Side-chain swaps in an antibody against the enteropeptidase CUB domain

Our target was a CUB domain of human enteropeptidase: CGGPFELWEPNTTFSSTNFPNSYPNLAFCVWILNAQKGKNIQLHFQEFDLENINDVVEIRDGEEADSLLLAVYTGPGPVKDVFSTTNRMTVLLITNDVLARGGFKANFTTG

We began with this antibody Fv: VH: QVQLVQSGAEVKKPGASVKVSCKAFGYTFTKTYMHWVRQAPGQGLEWVGWIFPFDGNTRYAQKFQGRVTMTRDTSISTAYMELSRLRSDDTAVYYCARARGFTGSRLGSWGQGTMVTVSS VL: DIQMTQSPSSVSASVGDRVTIACQASQYISNKFNWYQQRPGKAPQLLIYKISNLQSGVPSRFSGSGSGTDFTLTINSLQPEDFATYYCQQDDDGILTFGGGTKLEIK

The two are predicted to dock like this:
Amino acid sequence: CGGPFELWEPNTTFSSTNFPNSYPNLAFCVWILNAQKGKNIQLHFQEFDLENINDVVEIRDGEEADSLLLAVYTGPGPVKDVFSTTNRMTVLLITNDVLARGGFKANFTTG
Amino acid sequence: QVQLVQSGAEVKKPGASVKVSCKAFGYTFTKTYMHWVRQAPGQGLEWVGWIFPFDGNTRYAQKFQGRVTMTRDTSISTAYMELSRLRSDDTAVYYCARARGFTGSRLGSWGQGTMVTVSS
Amino acid sequence: DIQMTQSPSSVSASVGDRVTIACQASQYISNKFNWYQQRPGKAPQLLIYKISNLQSGVPSRFSGSGSGTDFTLTINSLQPEDFATYYCQQDDDGILTFGGGTKLEIK
């Protein structure tokens, strides 16, 4: 995937690999969203289309591998916004070895 | 809560191989890098390499390229490091260490270490 | 590979002292720079990551700073449990190297 990607600027748009074309099979892709200390992160998916069940987007409240799991999304969208309680949020795309879909396009804001 | 439990001490002769295991508890084994770091008696830390258990991808320090093989068994959450053609200067404590973040560079959880002694 | 040179190799100090440990990289490195503490007979423990961030549970008397090729670990008001060996570590595109270590001894 060329990552992990660290994103710092609010209102930054990011997408799955090859968006709007199919994301790769057997992928483990990481985006770390960063806000100023004391601010929270709101993640919004503009587009979302994953292969159901076997391909997931995980969203975690922090930059640690053990950070609280906020949401796990799969299948076709739309999906709900996700809010962090910390100034870090991790978005993971984890895909299996079969058929992919168009993936996702997202942006985040801070407050 | 995260715990890494390594196999017991080994005594080997020069030219032999050793395989050290590292069983992971308390986290999802496939989602973080597992590193191997060794320490010869009275010496500093030396990075041997990493494995990413999700896909089995590895990276080795150049010094060990061609002699080390890192593998994993995701069904039992266990990583392995095999070092071949052992020599006396391979005598060391071998640690496994889990990356704490997704970037793979912060070694936040360490096993207890496995002493490997190579002597004639 | 990037070489990491720590100085001094050892230092003697008393409880309550302030100690600074230096680490120099052979070339510019990113913010993927960490410090570890190793007490005798124990595995290393992460102290500081990304140059200056304290790992959870690490006392505030520890601090890290630096950029480019020059980095420091500072311990204010040494405590008995701080007598250990300290290692710096960098990550260059998935290739890690450690400094040679600095042994902090009771005076």

The site paired a hydrophobic strand surface, including F28, V30, L92 and I94, with an acidic loop carrying E63, E64 and D66. Target residues appear bare, antibody residues carry H: or L: for the heavy or light chain, and numbering runs sequentially along each chain. At the outset, H:F52, H:F54 and H:F102 covered the strands, while H:R98, H:R100, H:R106 and L:K50 met the acids. All structures and outcomes here came from computation, not measurement.

Step 1. We swapped K to Y at position H:31 and L to W at L:96. This variant was predicted to bind more avidly than the start, and became our baseline. The lysine had formed a salt bridge with E58, but close to positively charged R60. Tyrosine hydrogen-bonded to E58 and extended the packing from F28 to L92 and I94, plausibly gaining coverage while removing repulsion. L:W96 made no steady target contact, but may have contributed indirectly.

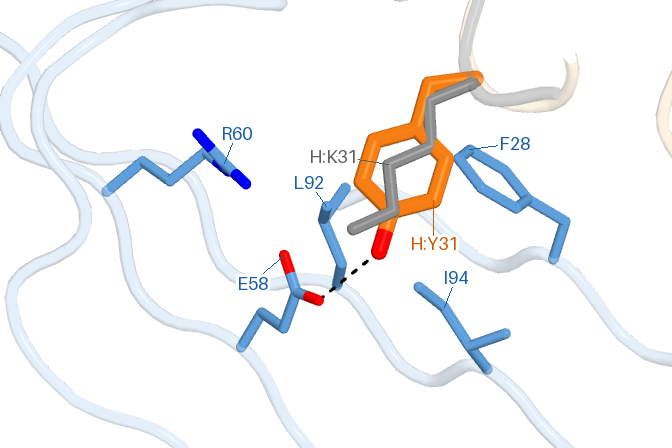
K to Y at H:31, with the old side chain gray, the new one orange, and target residues F28, E58, R60, L92 and I94 blue. In every panel, a dashed line is a polar contact in that particular model; the text goes by what most predictions agree on, which may be fewer bonds.

Step 2. Against that baseline, Y to R at position H:31, M to I at H:34 and I to F at L:29 gave a poorer predicted binder. Arginine paired with E58, but lost L92 and returned a positive charge to the neighborhood of R60. That seemed the likeliest cost, since neither other position engaged the target.

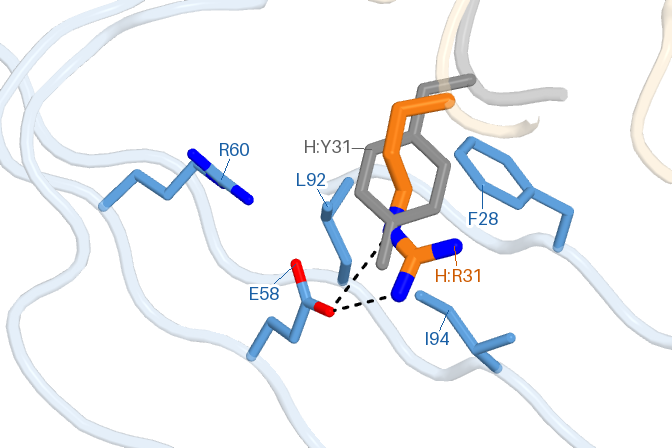
Y to R at H:31, with target F28, E58, R60, L92 and I94.

Step 3. Swapping T to L at position H:30 and R to Y at H:100 weakened modelled binding. Tyrosine preserved the backbone hydrogen bond to A65 but not the salt bridge to E64, and leucine lost threonine's glancing touch on F28. H:Y31 also slipped off L92, and H:F102 off R60, so the cost may have been spread out.

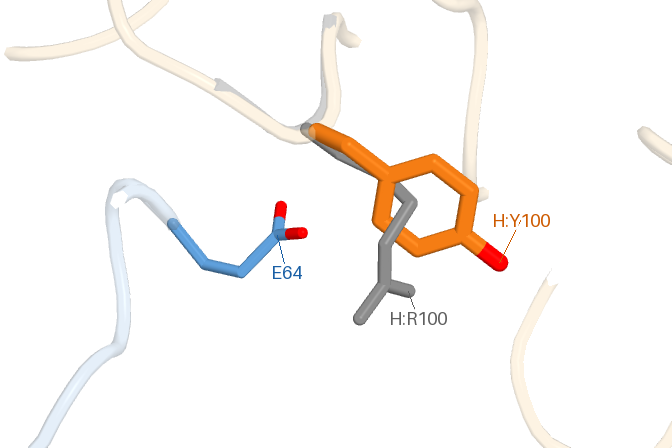
R to Y at H:100, with target E64.

Step 4. The variant with T to I at position H:30, R to H at H:100 and R to A at H:106 was expected to bind less avidly than the baseline. Both arginines' salt bridges to E64 disappeared, and histidine resting against that acid apparently could not compensate. Isoleucine, like threonine, only grazed F28.

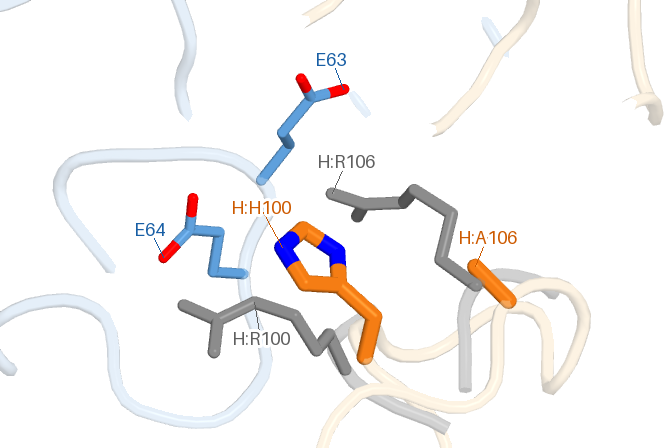
R to H at H:100 and R to A at H:106, with target E63 and E64.

Step 5. Together, R to N at position H:98, R to Y at H:106 and Y to N at L:49 were predicted to leave binding about unchanged, so we kept the baseline. H:98 lost its salt bridge to D66, but H:R100 picked one up. H:Y106 held E64 by a hydrogen bond in place of a salt bridge, and L:49 gave up a faint contact with E63. Gains and losses seemed to cancel.

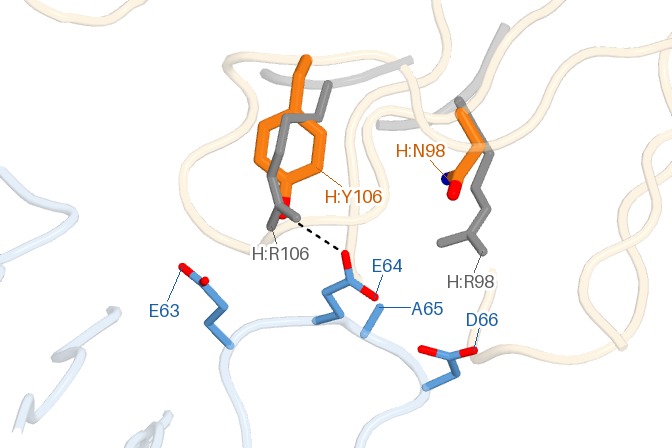
R to Y at H:106 and R to N at H:98, with target E63 through D66.

Step 6. Swapping Y to F at position H:31, N to D at H:57 and F to Y at H:102 weakened computed binding. Without its hydroxyl, H:31 kept F28 and I94 but lost E58 and L92. H:Y102 gained a hydrogen bond to the A65 backbone but left R60, while H:57 stayed off the target. Either aromatic swap could have been responsible.

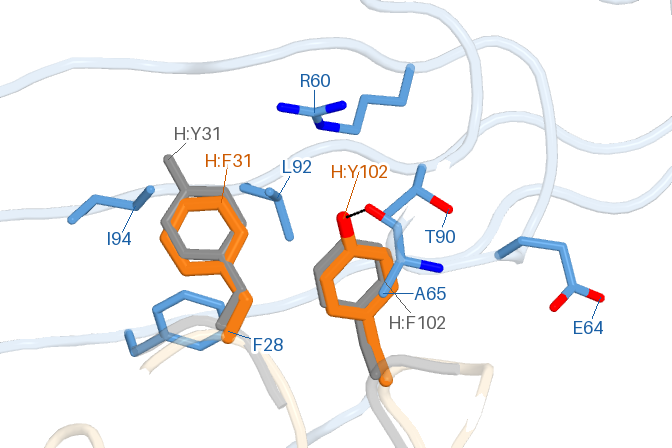
F to Y at H:102 and Y to F at H:31, with target residues including F28, R60, A65 and L92.

Step 7. With F to I at position H:54, R to Y at H:100 and F to Y at H:102, the antibody was expected to bind far less avidly. It could not be placed reliably on the target, so there were no new contacts to interpret. H:F54 had covered L26, A27, F28 and I94; perhaps disturbing that ring, H:F102 and a salt bridge together removed too much support.

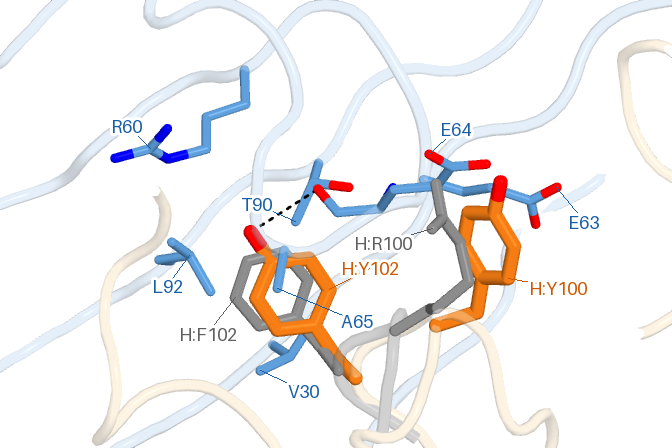
F to Y at H:102 and R to Y at H:100, with target residues including V30, R60, E64 and L92.

Step 8. Next, T to F at position H:30, R to M at H:100 and R to Y at H:106 left predicted binding much as it was, and we did not keep them. H:F30 settled against F28, while methionine packing and a tyrosine hydrogen bond replaced the salt bridges to E64. H:Y31 and H:F54 each lost some strand packing. Apparently E64 could accept neutral partners in this combination.

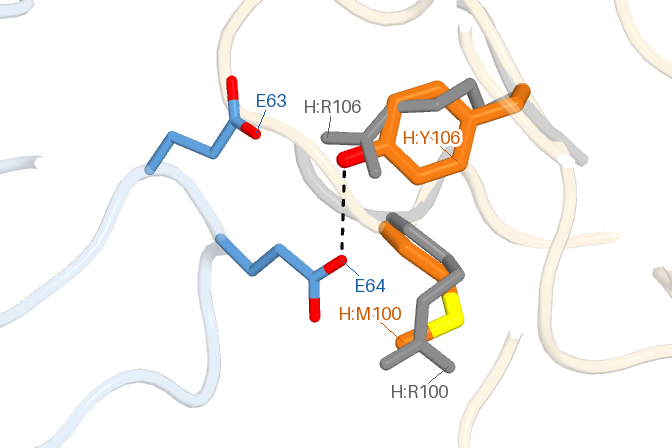
R to M at H:100 and R to Y at H:106, with target E63 and E64.

Step 9. Swapping T to I at position H:28, F to L at L:33 and I to P at L:95 slightly strengthened predicted binding, and all three entered the baseline. None held the target before or after. However, L:K32, next to one swap, gained a salt bridge to E6, suggesting a small loop adjustment. L:K50 also came near the like-charged R88.

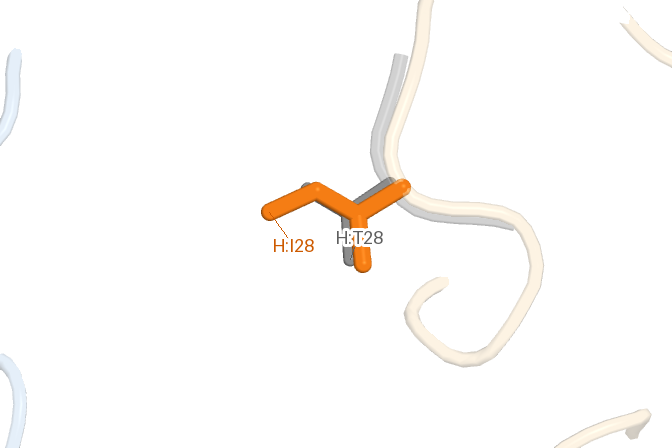
T to I at H:28, with no target residue close enough to draw.

Step 10. The variant carrying T to W at positions H:30 and H:32 and T to L at H:103 was predicted to bind far less avidly than the new baseline. H:W32 reached beyond A65 to D66, and H:L103 beyond P4 to E6 and I32, while H:W30 found no lasting partner. Meanwhile H:Y31 lost I94 and its hydrogen bond to E58. Its bulky new neighbors may have displaced it.

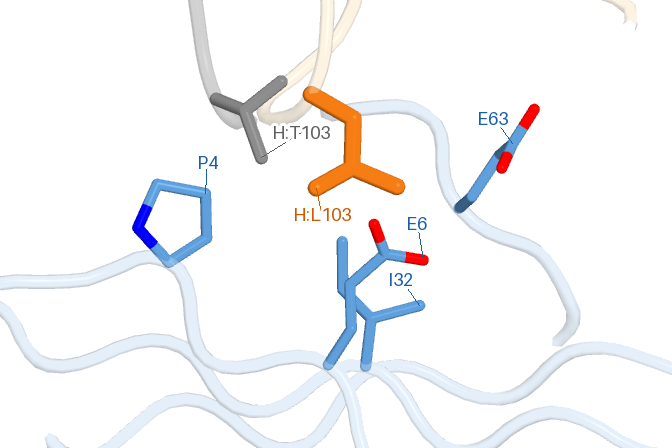
T to L at H:103, with target P4, E6, I32 and E63.

Step 11. Changing I to T at position H:28, P to T at L:95 and W to L at L:96 gave a poorer modelled binder. None of these positions engaged the target directly, yet the salt bridge from L:K32 to E6 vanished and H:F102 left R60. Some of the replaced residues may have supported the binding loops, though the contacts could not say which.

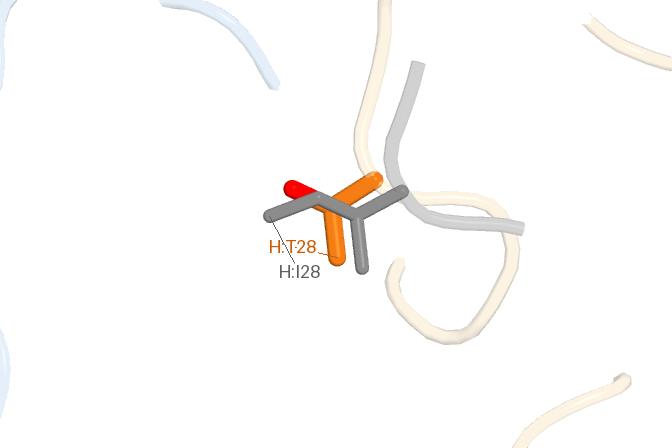
I to T at H:28, with no target residue near enough to show.

Step 12. Swapping T to W at position H:30 and Y to N at H:31 left computed binding about the same, and the baseline stood. Asparagine retained only F28 among the tyrosine's partners, but this time tryptophan lay against F28 and I94. Beside a smaller residue, the large ring seemingly had room to make up the loss.

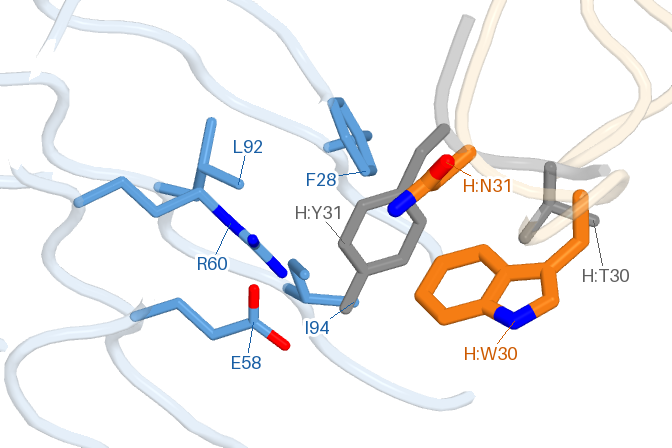
Y to N at H:31 and T to W at H:30, with target F28, E58, R60, L92 and I94.

Step 13. With Y to W at position H:27 and Y to R at H:31, the design was expected to bind less avidly than the baseline. H:27 lost its light touch on D66. Arginine again paired with E58, sat near R60 and missed L92, reinforcing the inference that positive charge suited this spot poorly.

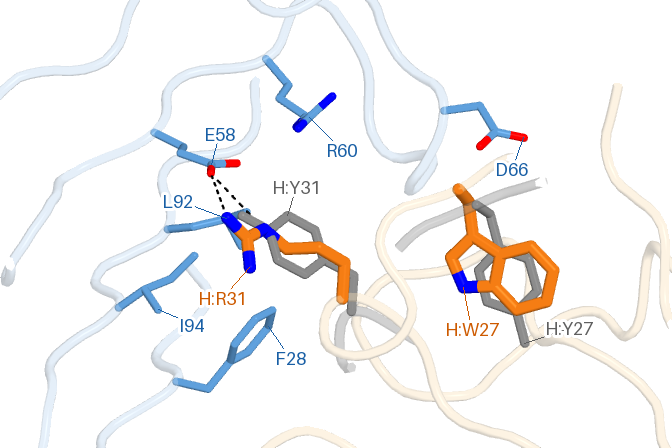
Y to R at H:31 and Y to W at H:27, with target residues including E58, R60, D66 and L92.

Step 14. Together, N to D at position H:57, R to Y at H:106 and G to L at L:94 gave a slightly better predicted binder, which we kept. Of these, only H:Y106 met the target, trading the E64 salt bridge for a hydrogen bond and packing. H:F102 gained a backbone hydrogen bond to E63, as in both earlier designs with H:Y106. Those had only matched their baseline, so the accompanying swaps probably mattered too.

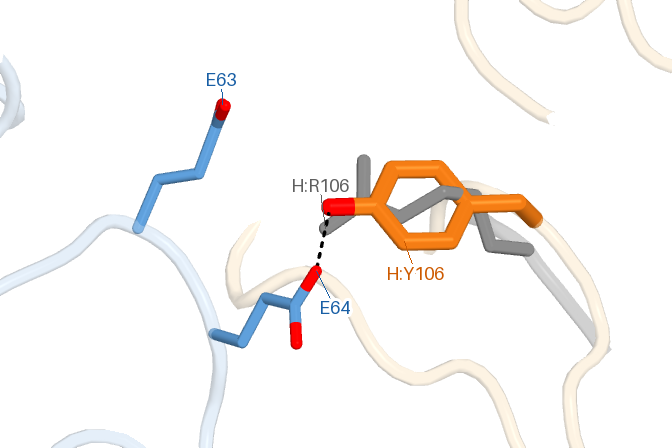
R to Y at H:106, with target E63 and E64.

That design was the best overall, predicted to bind far better than the start: VH: QVQLVQSGAEVKKPGASVKVSCKAFGYIFTYTYMHWVRQAPGQGLEWVGWIFPFDGDTRYAQKFQGRVTMTRDTSISTAYMELSRLRSDDTAVYYCARARGFTGSYLGSWGQGTMVTVSS VL: DIQMTQSPSSVSASVGDRVTIACQASQYISNKLNWYQQRPGKAPQLLIYKISNLQSGVPSRFSGSGSGTDFTLTINSLQPEDFATYYCQQDDDLPWTFGGGTKLEIK

It carried H:I28, H:Y31, H:D57, H:Y106, L:L33, L:L94, L:P95 and L:W96, none of them tested alone.

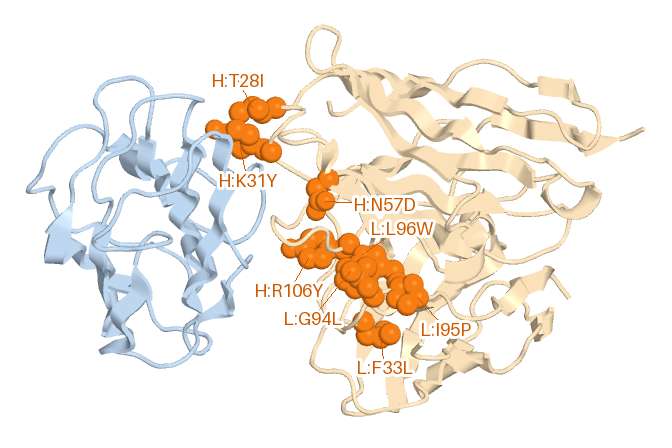
The final complex, with the target pale blue, the antibody pale orange, and side chains differing from the start as orange spheres.

So what did this target want? On the strands, the predictions favored aromatic rings: H:F52 and H:F54 around F28, H:F102 spanning from V30 and L92 to the acidic loop, and tyrosine at H:31, which could bond to E58 without repelling R60. Along the acids, they favored positive charges at H:98, H:100, L:32 and L:50, with tyrosine at H:106, although some neutral replacements were tolerated when other contacts filled in. Supporting residues outside the interface also seemed worth preserving.

The predictions disfavored designs that put positive charge at H:31, used tyrosine at H:100 or H:102, removed the salt bridges to E64 without a replacement hydrogen bond, or crowded H:Y31 from both sides.